The target is an archaeal YbhB/YbcL family Raf kinase inhibitor-like protein.

Target sequence: MKLKSKDFEDNSNIPSEFTCDGRDVSPQLSWEDVPAETKSFALSVTDPDAPMGTWIHWLVHDIPKDIRTVEQGGLPEGAKQVENDFRMKEYGGPCPPSGTHRYIFTVYALDVEHLEGVNKRNFFDKVREHTLDKAVLKGLYKRK

Starting binder: QREKIEEVIKRLAEDMKQFFPEASLEEIEKALRELVENGDVTPEGFKRVMDAFAEKYGFPSASKHFIMESENMFELLEYVVVGGGDADDWFELR

Modelled complex:
């Protein structure tokens, strides 16, 4: 699998529009080279550089198997969001207190159509149990 | 118990330094230690420390992330100092 965005290149700066310094909306995402047996996708956005450990910005699962694109600020029909470290279900943008942080966008191709009983604490374990393949897109962000 | 308190103070000082990169770890640790010694591990006491550093070194832009990280730092400090808990257990529950 390969994950990319029209809004930023891998290992490059995330435009402020998609951060706490702008509109705070999710960037466009697209993926390709999907395993034939894929039944759904999951998506995560994390900051491993946050002061108190990894900060979870966005958790999505049950993305339908025929979806290859998520539009800016969008969520595919049928997809479900999980509460993140902002205590909300929606994407929360980069907002590093200082320095340049890494923002890790990951798409997972899953061998099941739906995940049940998903919360922030079990998301990655449940996704890992069903992952056929995954792809990573890394964005960087520093506040002025 | 005193060892656990010193450990969490040092851990939180590293985290606070992200907000105030020009502050020394020793200065931050001293402020946190004084907060504990004075019995001021309260939301208001912790806010006074954060405000003092913000005034001295510059205030980070207010955001939901900054506010929630500050609250998490206080909760960890309270869990260890007031609750007698272990910092590693707090991170497991979070």
């Amino acid at each position: 699998m390969k994950l990319k965005s029209k809004d930023f290149e891998d290992n490059s700066n995330i435009p402020s529009e998609f951060t706490c310094d702008g509109r705070d909306v999710s960037p466009q995402l697209s993926w390709e080279d999907v395993p034939a047996e894929t039944k759904s996708f999951a998506l995560s956005v994390t900051d491993p550089d946050a002061p108190m450990g990894t900060w979870i910005h966005w958790l999505v699962h049950d993305i339908p198997k025929d979806i290859r694109t998520v539009e800016q600020g969008g969520l595919p029909e049928g997809a479900k969001q999980v509460e993140n470290d902002f205590r909300m279900k929606e994407y929360g943008g980069p907002c590093p207190p200082s320095g340049t942080h890494r923002y890790i966008f990951t798409v997972y191709a899953l061998d099941v159509e739906h995940l049940e009983g998903v919360n922030k604490r079990n998301f990655f374990d449940k996704v890992r149990e069903h992952t056929l393949d995954k792809a990573v897109l890394k964005g960087l962000y520093k506040r002025k | 118990q005193r060892e656990k308190i010193e450990e969490v103070i040092k851990r939180l000082a590293e985290d606070m330094k992200q907000f105030f990169p020009e502050a020394s770890l020793e200065e931050i640790e001293k402020a946190l230690r004084e907060l504990v010694e004075n019995g001021d591990v309260t939301p208001e006491g912790f806010k006074r420390v954060m405000d003092a550093f913000a005034e001295k070194y510059g205030f980070p832009s207010a955001s939901k992330h900054f506010i929630m990280e500050s609250e998490n730092m206080f909760e960890l400090l309270e869990y260890v100092v007031v609750g007698g808990g272990d910092a590693d257990d707090w991170f497991e529950l979070r």

Every structure and outcome here comes from computational prediction, and no affinity has been measured.

## Mutant 1: Q18→M

Q18→M, in binder helix 1, is predicted to weaken binding. Glutamine rests against target P51 and hydrogen-bonds to target H101, the D49 backbone and, through its own backbone, S98. Methionine cannot replace the side-chain bonds, which may matter in this background, but no reliable pose is found. The starting design remains the current lead.

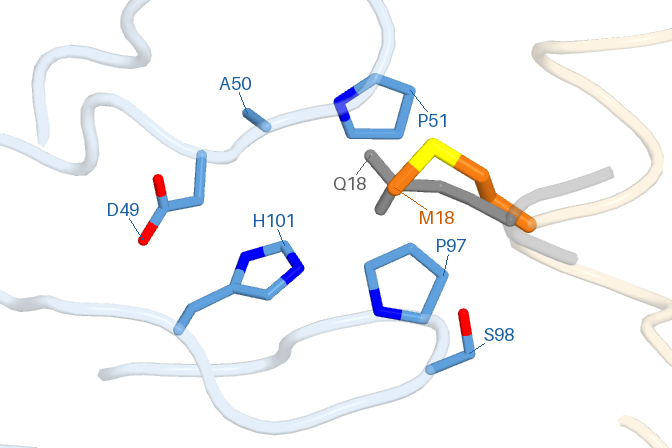
Q18→M near target D49, P51, S98 and H101, with the old side chain gray, the new one orange and target residues blue. Each close-up shows one of several predicted models, with close polar atoms joined by dashes; the discussion ignores those that don't recur across predictions.

## Mutant 2: Q18→M and H65→Y

Pairing Q18→M with H65→Y in helix 4 also underperforms in silico. Binder H65 lies against target W55, F86 and C95 and hydrogen-bonds to the C95 backbone. The mutant's placement is uncertain, and since Q18→M alone is already unfavorable, tyrosine's own effect is unclear.

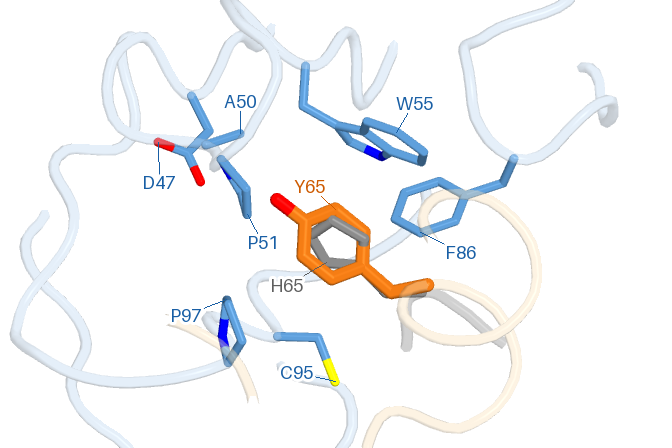
H65→Y with target W55, F86, C95 and P97.

## Mutant 3: E69→I

The helix 4 substitution E69→I is predicted to stabilize the complex. Both side chains touch target P51 and W55, but isoleucine probably suits these nonpolar rings better because it buries no charge. Binder L12 gains contact with target M52, binder D15 bonds to the M52 backbone, and the binder L93 backbone bonds to target R121. Binder K64 stops packing against target F86. This mutant becomes the current lead.

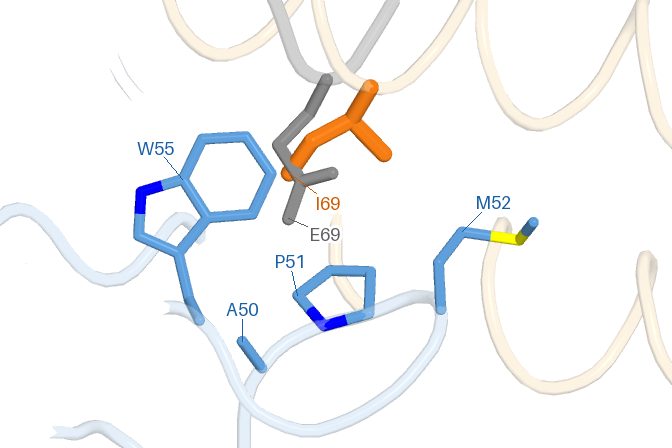
E69→I beside target P51, M52 and W55.

## Mutant 4: D15→Q

With D15→Q in helix 1, predicted binding weakens. The residue still touches target P51 and M52, but its hydrogen bond moves from the M52 backbone to that of P51. Binder Q18 loses its bonds to target D49 and H101, and binder F19 leaves P51, although binder K64 reaches target M88. The longer side chain may unsettle helix 1, and D15 stays.

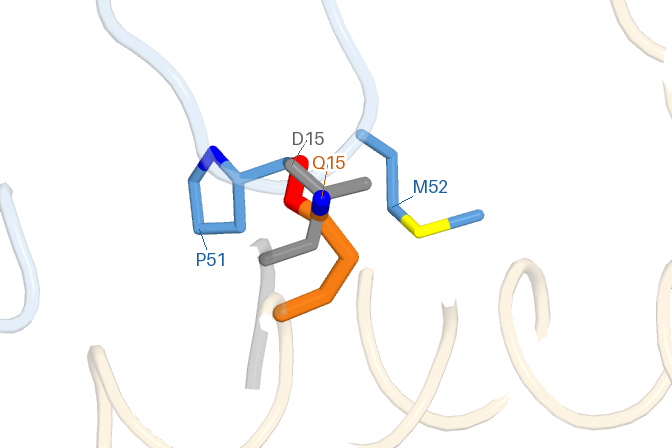
D15→Q next to target P51 and M52.

## Mutant 5: L12→M and Q18→N

Together, L12→M and Q18→N in helix 1 are predicted to destabilize the complex greatly. In the current lead, binder L12 touches target M52, while Q18 bonds to target D49, S98 and H101. Asparagine may be too short to keep that network, but there is no dependable pose, and neither substitution is tested alone.

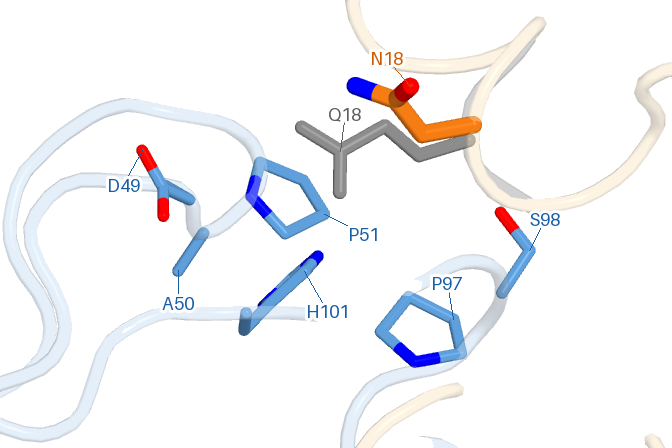
Q18→N overlaid on the earlier pose, near target D49, P51, S98 and H101.

## Mutant 6: F19→K and L76→K

F19→K in helix 1 plus L76→K in helix 4 underperforms severely in silico. Binder F19 covers target P51 and P97, and binder L76 meets target M52. The mutant cannot be placed confidently. Burying charge at either nonpolar site is probably costly, though the two effects cannot be separated.

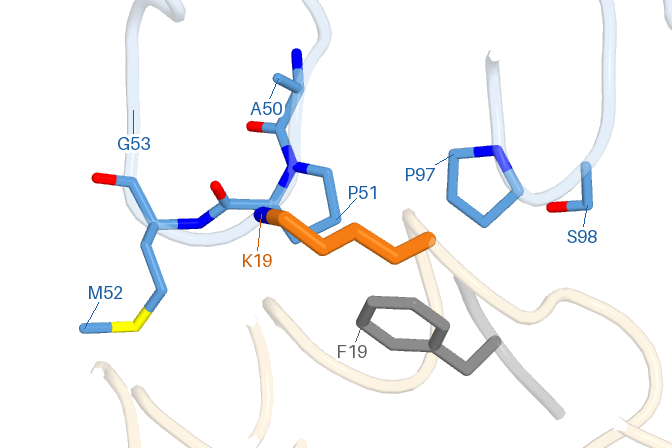
F19→K overlaid on the earlier pose, with target P51, M52 and P97.

## Mutant 7: Q18→E

Q18→E is predicted to destabilize the complex. Glutamate keeps the contact with target P51 and the backbone-mediated bond to S98, but loses the bonds to D49 and H101. Unlike glutamine's amide, a carboxylate cannot donate a hydrogen bond, so it probably leaves a poorly paired charge near the target's acidic D49.

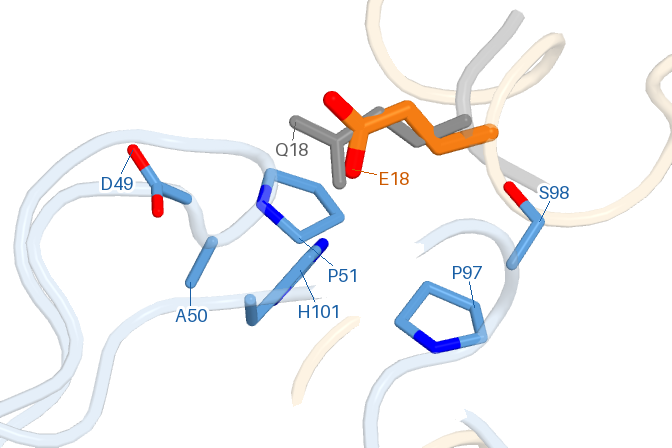
Q18→E among target D49, P51, S98 and H101.

## Mutant 8: F19→H

Binding is predicted to weaken sharply with F19→H. No trustworthy pose emerges to replace the one in which phenylalanine spans target P51 and P97. Prolines pack well against aromatic faces, and histidine's smaller, more polar ring is probably a poor substitute.

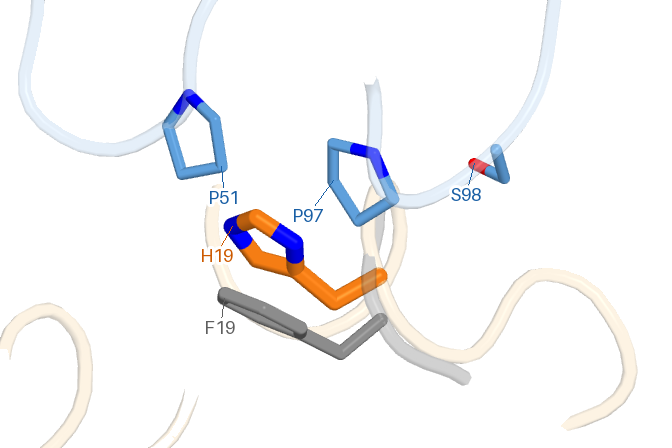
F19→H overlaid on the earlier pose, beside target P51, P97 and S98.

## Mutant 9: I69→W and R94→Y

Combining I69→W with R94→Y at the binder's C-terminus is predicted to destabilize the complex severely. Binder I69 sits against target P51 and W55, while R94 forms a salt bridge with target D85 and a backbone bond to R121. Tryptophan may be too bulky, and tyrosine removes the positive charge. With the pose unresolved, either could be responsible.

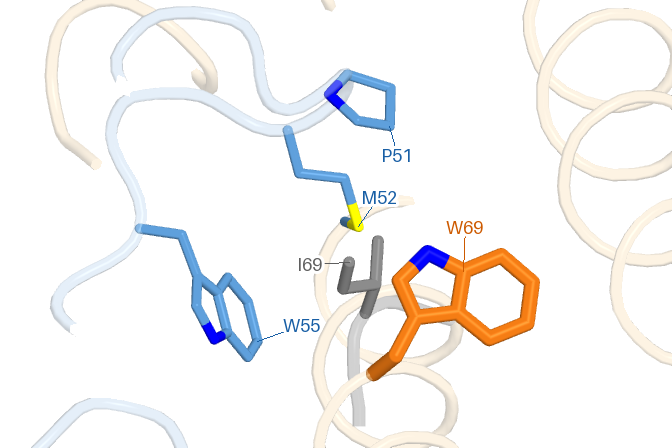
I69→W with target P51, M52 and W55.

## Mutant 10: H65→Y

H65→Y, now without Q18→M, outperforms the current lead in silico. Tyrosine keeps target W55 and reaches P97, giving up the F86 contact and the C95 backbone bond. Its larger ring may fit better between tryptophan and proline. Binder S61 gains a bond to target R143, while binder F59, L93 and R94 lose their links to target P97, R121 and D85, respectively. Y65 is carried forward with I69.

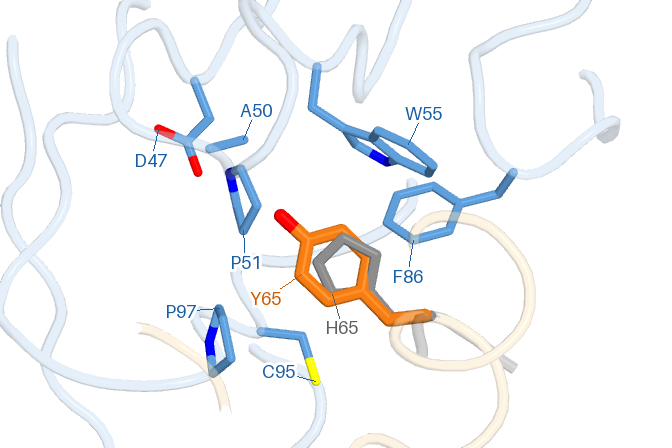
H65→Y amid target W55, F86, C95 and P97.

## Mutant 11: Q18→M and M68→L

Q18→M with M68→L in helix 4 is predicted to strengthen binding. Binder M18 trades the bonds to target D49 and H101 for contact with A50, retaining P51 and S98. Binder L68 touches target W55, F86 and R87, as methionine did. Binder F59 regains target P97 and binder K64 bonds to the target F86 backbone, while binder S61 releases target R143.

Q18→M was unfavorable in the starting design, so the gain could reflect L68, the I69/Y65 background, or both. The two substitutions enter the current lead.

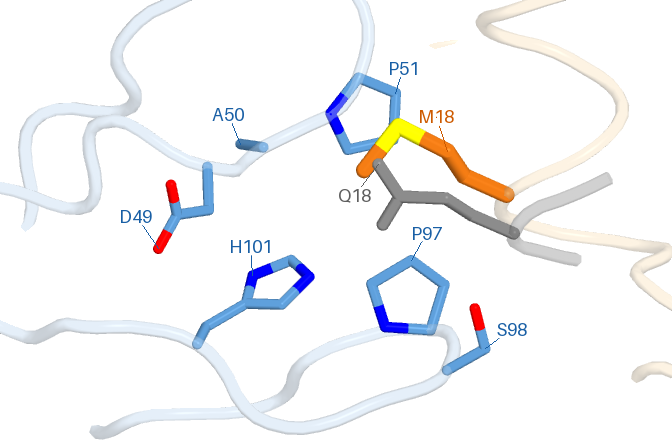
Q18→M beside target D49, A50, P51, S98 and H101.

## Mutant 12: G83→L

G83→L in helix 4 underperforms by a wide margin in silico. Neither residue contacts the target consistently, yet binder F59 loses target P97 and binder K64 loses its bond to target F86. Leucine may strain the binder's fold where glycine fits easily, but direct contacts do not explain the result.

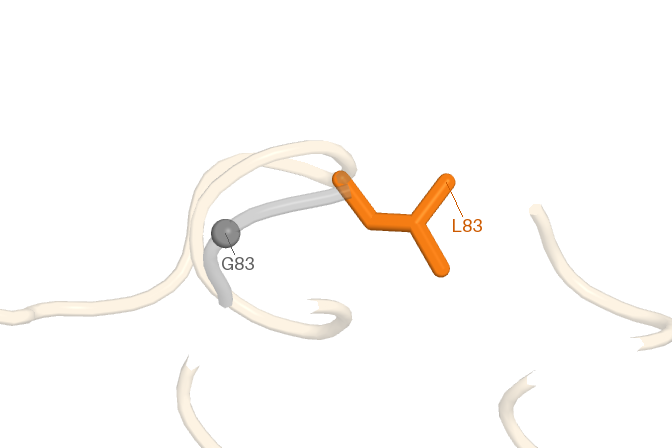
G83→L with the old binder overlaid on the new pose and no target residue close enough to draw.

## Mutant 13: D51→N

In binder helix 3, D51→N is predicted to weaken binding. The position has no lasting target contact before or after, and the only change is a new bond from binder R94 to the target T54 backbone. The contacts leave this decline unexplained.

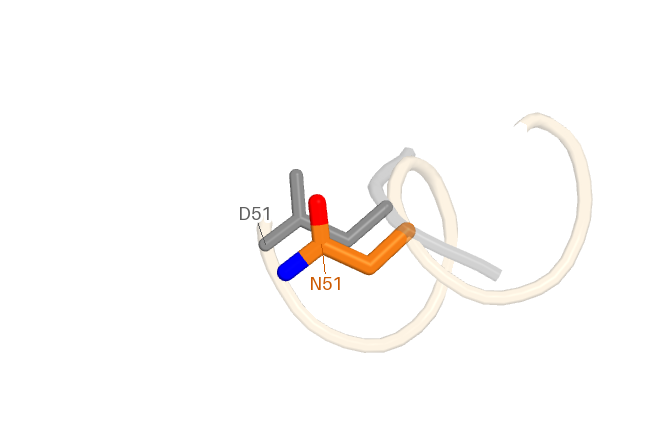
Binder D51→N, with no target residue near enough to show.

## Mutant 14: S63→E and G83→L

The loop substitution S63→E, combined with G83→L, underperforms the current lead in silico. Neither position steadily engages the target. Binder F59 again loses target P97, while binder S61 gains a bond to target R143. The decline is smaller than with G83→L alone, so E63 may compensate partly, but neither is kept.

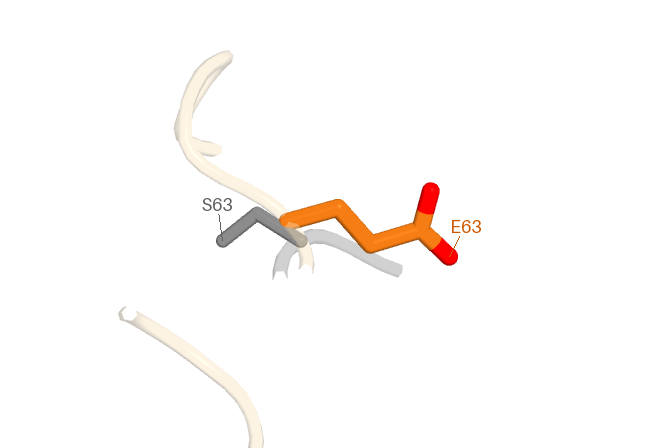
S63→E, with no target residue within drawing range.

## Mutant 15: F19→Y and L93→Y

F19→Y together with L93→Y in helix 5 is predicted to weaken binding greatly. Binder Y19 still covers target P51 and P97, but Y93 only grazes target R121, to which the L93 backbone was bonded. Binder F59 and K64 disengage from target P97 and F86, although binder S61 bonds to target R143. Either tyrosine could be disturbing the fit.

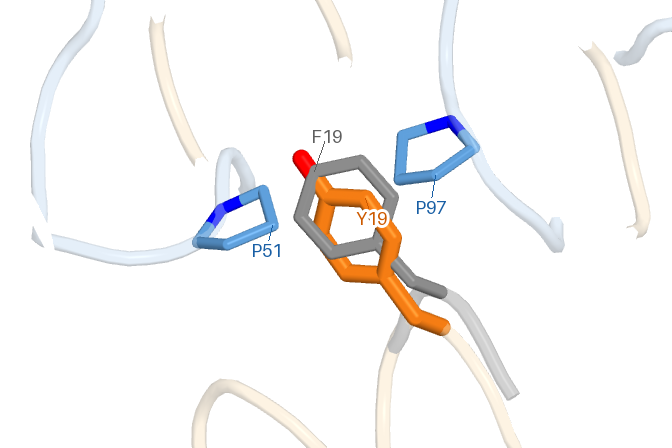
F19→Y against target P51 and P97.

## Mutant 16: E71→W

A large destabilization of the complex is predicted for E71→W in helix 4. Binder E71 forms a salt bridge with target R87, which a bulky, neutral tryptophan cannot reproduce. That loss is a plausible cause, although the mutant gives no reliable pose to inspect.

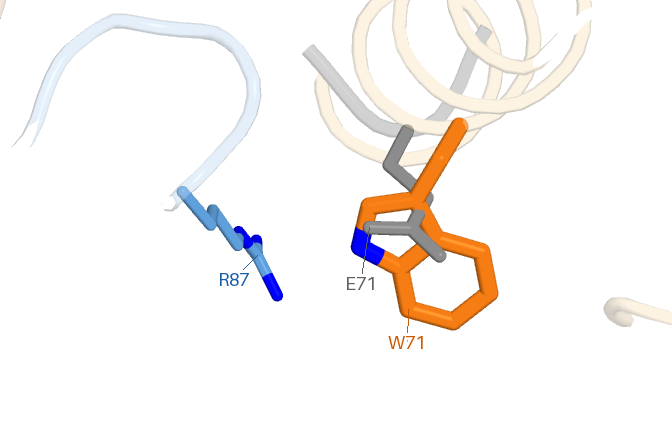
E71→W near target R87.

## Mutant 17: I69→V and F91→Y

I69→V plus F91→Y in helix 5 is predicted to stabilize the complex. Valine preserves the contacts with target P51 and W55, and tyrosine the one with target M52. Binder N72 now touches M52, while binder L12 no longer does. A smaller residue at 69 may let helix 4 settle closer, but neither substitution can be credited alone. Both join the current lead.

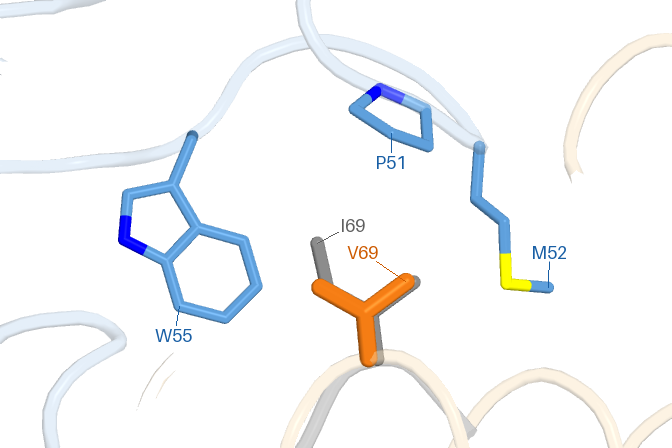
I69→V beside target P51, M52 and W55.

## Mutant 18: F59→Q

F59→Q, in a binder loop, is predicted to weaken binding drastically. Phenylalanine leans on target P97, whereas glutamine finds no stable partner, and the binder shifts position. The ring probably helps hold the binder's orientation, so F59 stays.

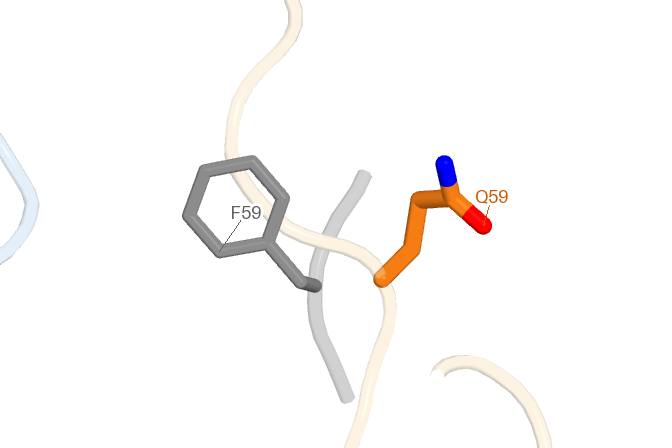
F59→Q with the old binder overlaid on the new pose and no target residue close enough to draw.

## The final design and what the predictions favor

Mutant 17 is the best overall and far outperforms the starting design in silico. It carries Q18→M, H65→Y, M68→L, E69→V and F91→Y.

Final binder: QREKIEEVIKRLAEDMKMFFPEASLEEIEKALRELVENGDVTPEGFKRVMDAFAEKYGFPSASKYFILVSENMFELLEYVVVGGGDADDWYELR

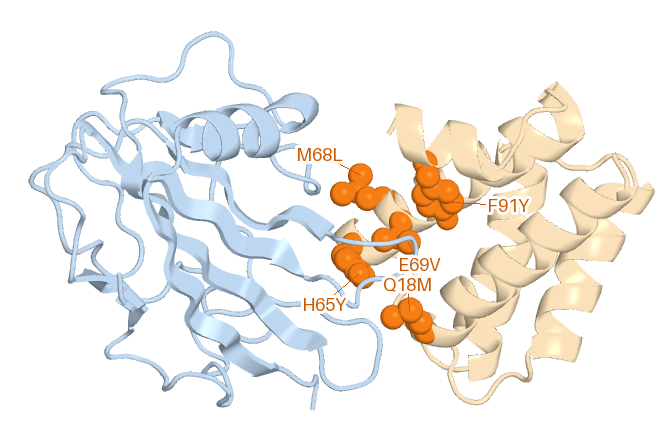
The final complex, with the target pale blue, the binder pale orange and side chains that differ from the start as orange spheres.

The predictions favor a largely nonpolar binder face over target P51, M52, W55, F86 and P97. Aromatic rings at binder F19, F59 and Y65 surround target P97, with F19 also covering P51 and Y65 reaching W55 and F86. Binder position 69 suits a compact, branched valine or isoleucine against target P51 and W55, alongside leucine or methionine at 68. Binder N72, M73, L76, W90 and Y91 enclose target M52.

Polar links complete the modelled interface: binder D15 and R94 bond to the target M52 backbone, binder K64 bonds to the target F86 backbone, and binder E71 pairs with target R87. At binder position 18, glutamine is preferred to glutamate, while methionine appears in an improved design only alongside Y65, L68 and a nonpolar residue at 69.

Within the binder, the predictions argue against more polar replacements for F19 or F59, glutamine at 15 and tryptophan at 71. Bulk at 69 and charge at 76 are also suspect, though each is tested only in a pair. Even away from the interface, they favor keeping binder G83 and D51.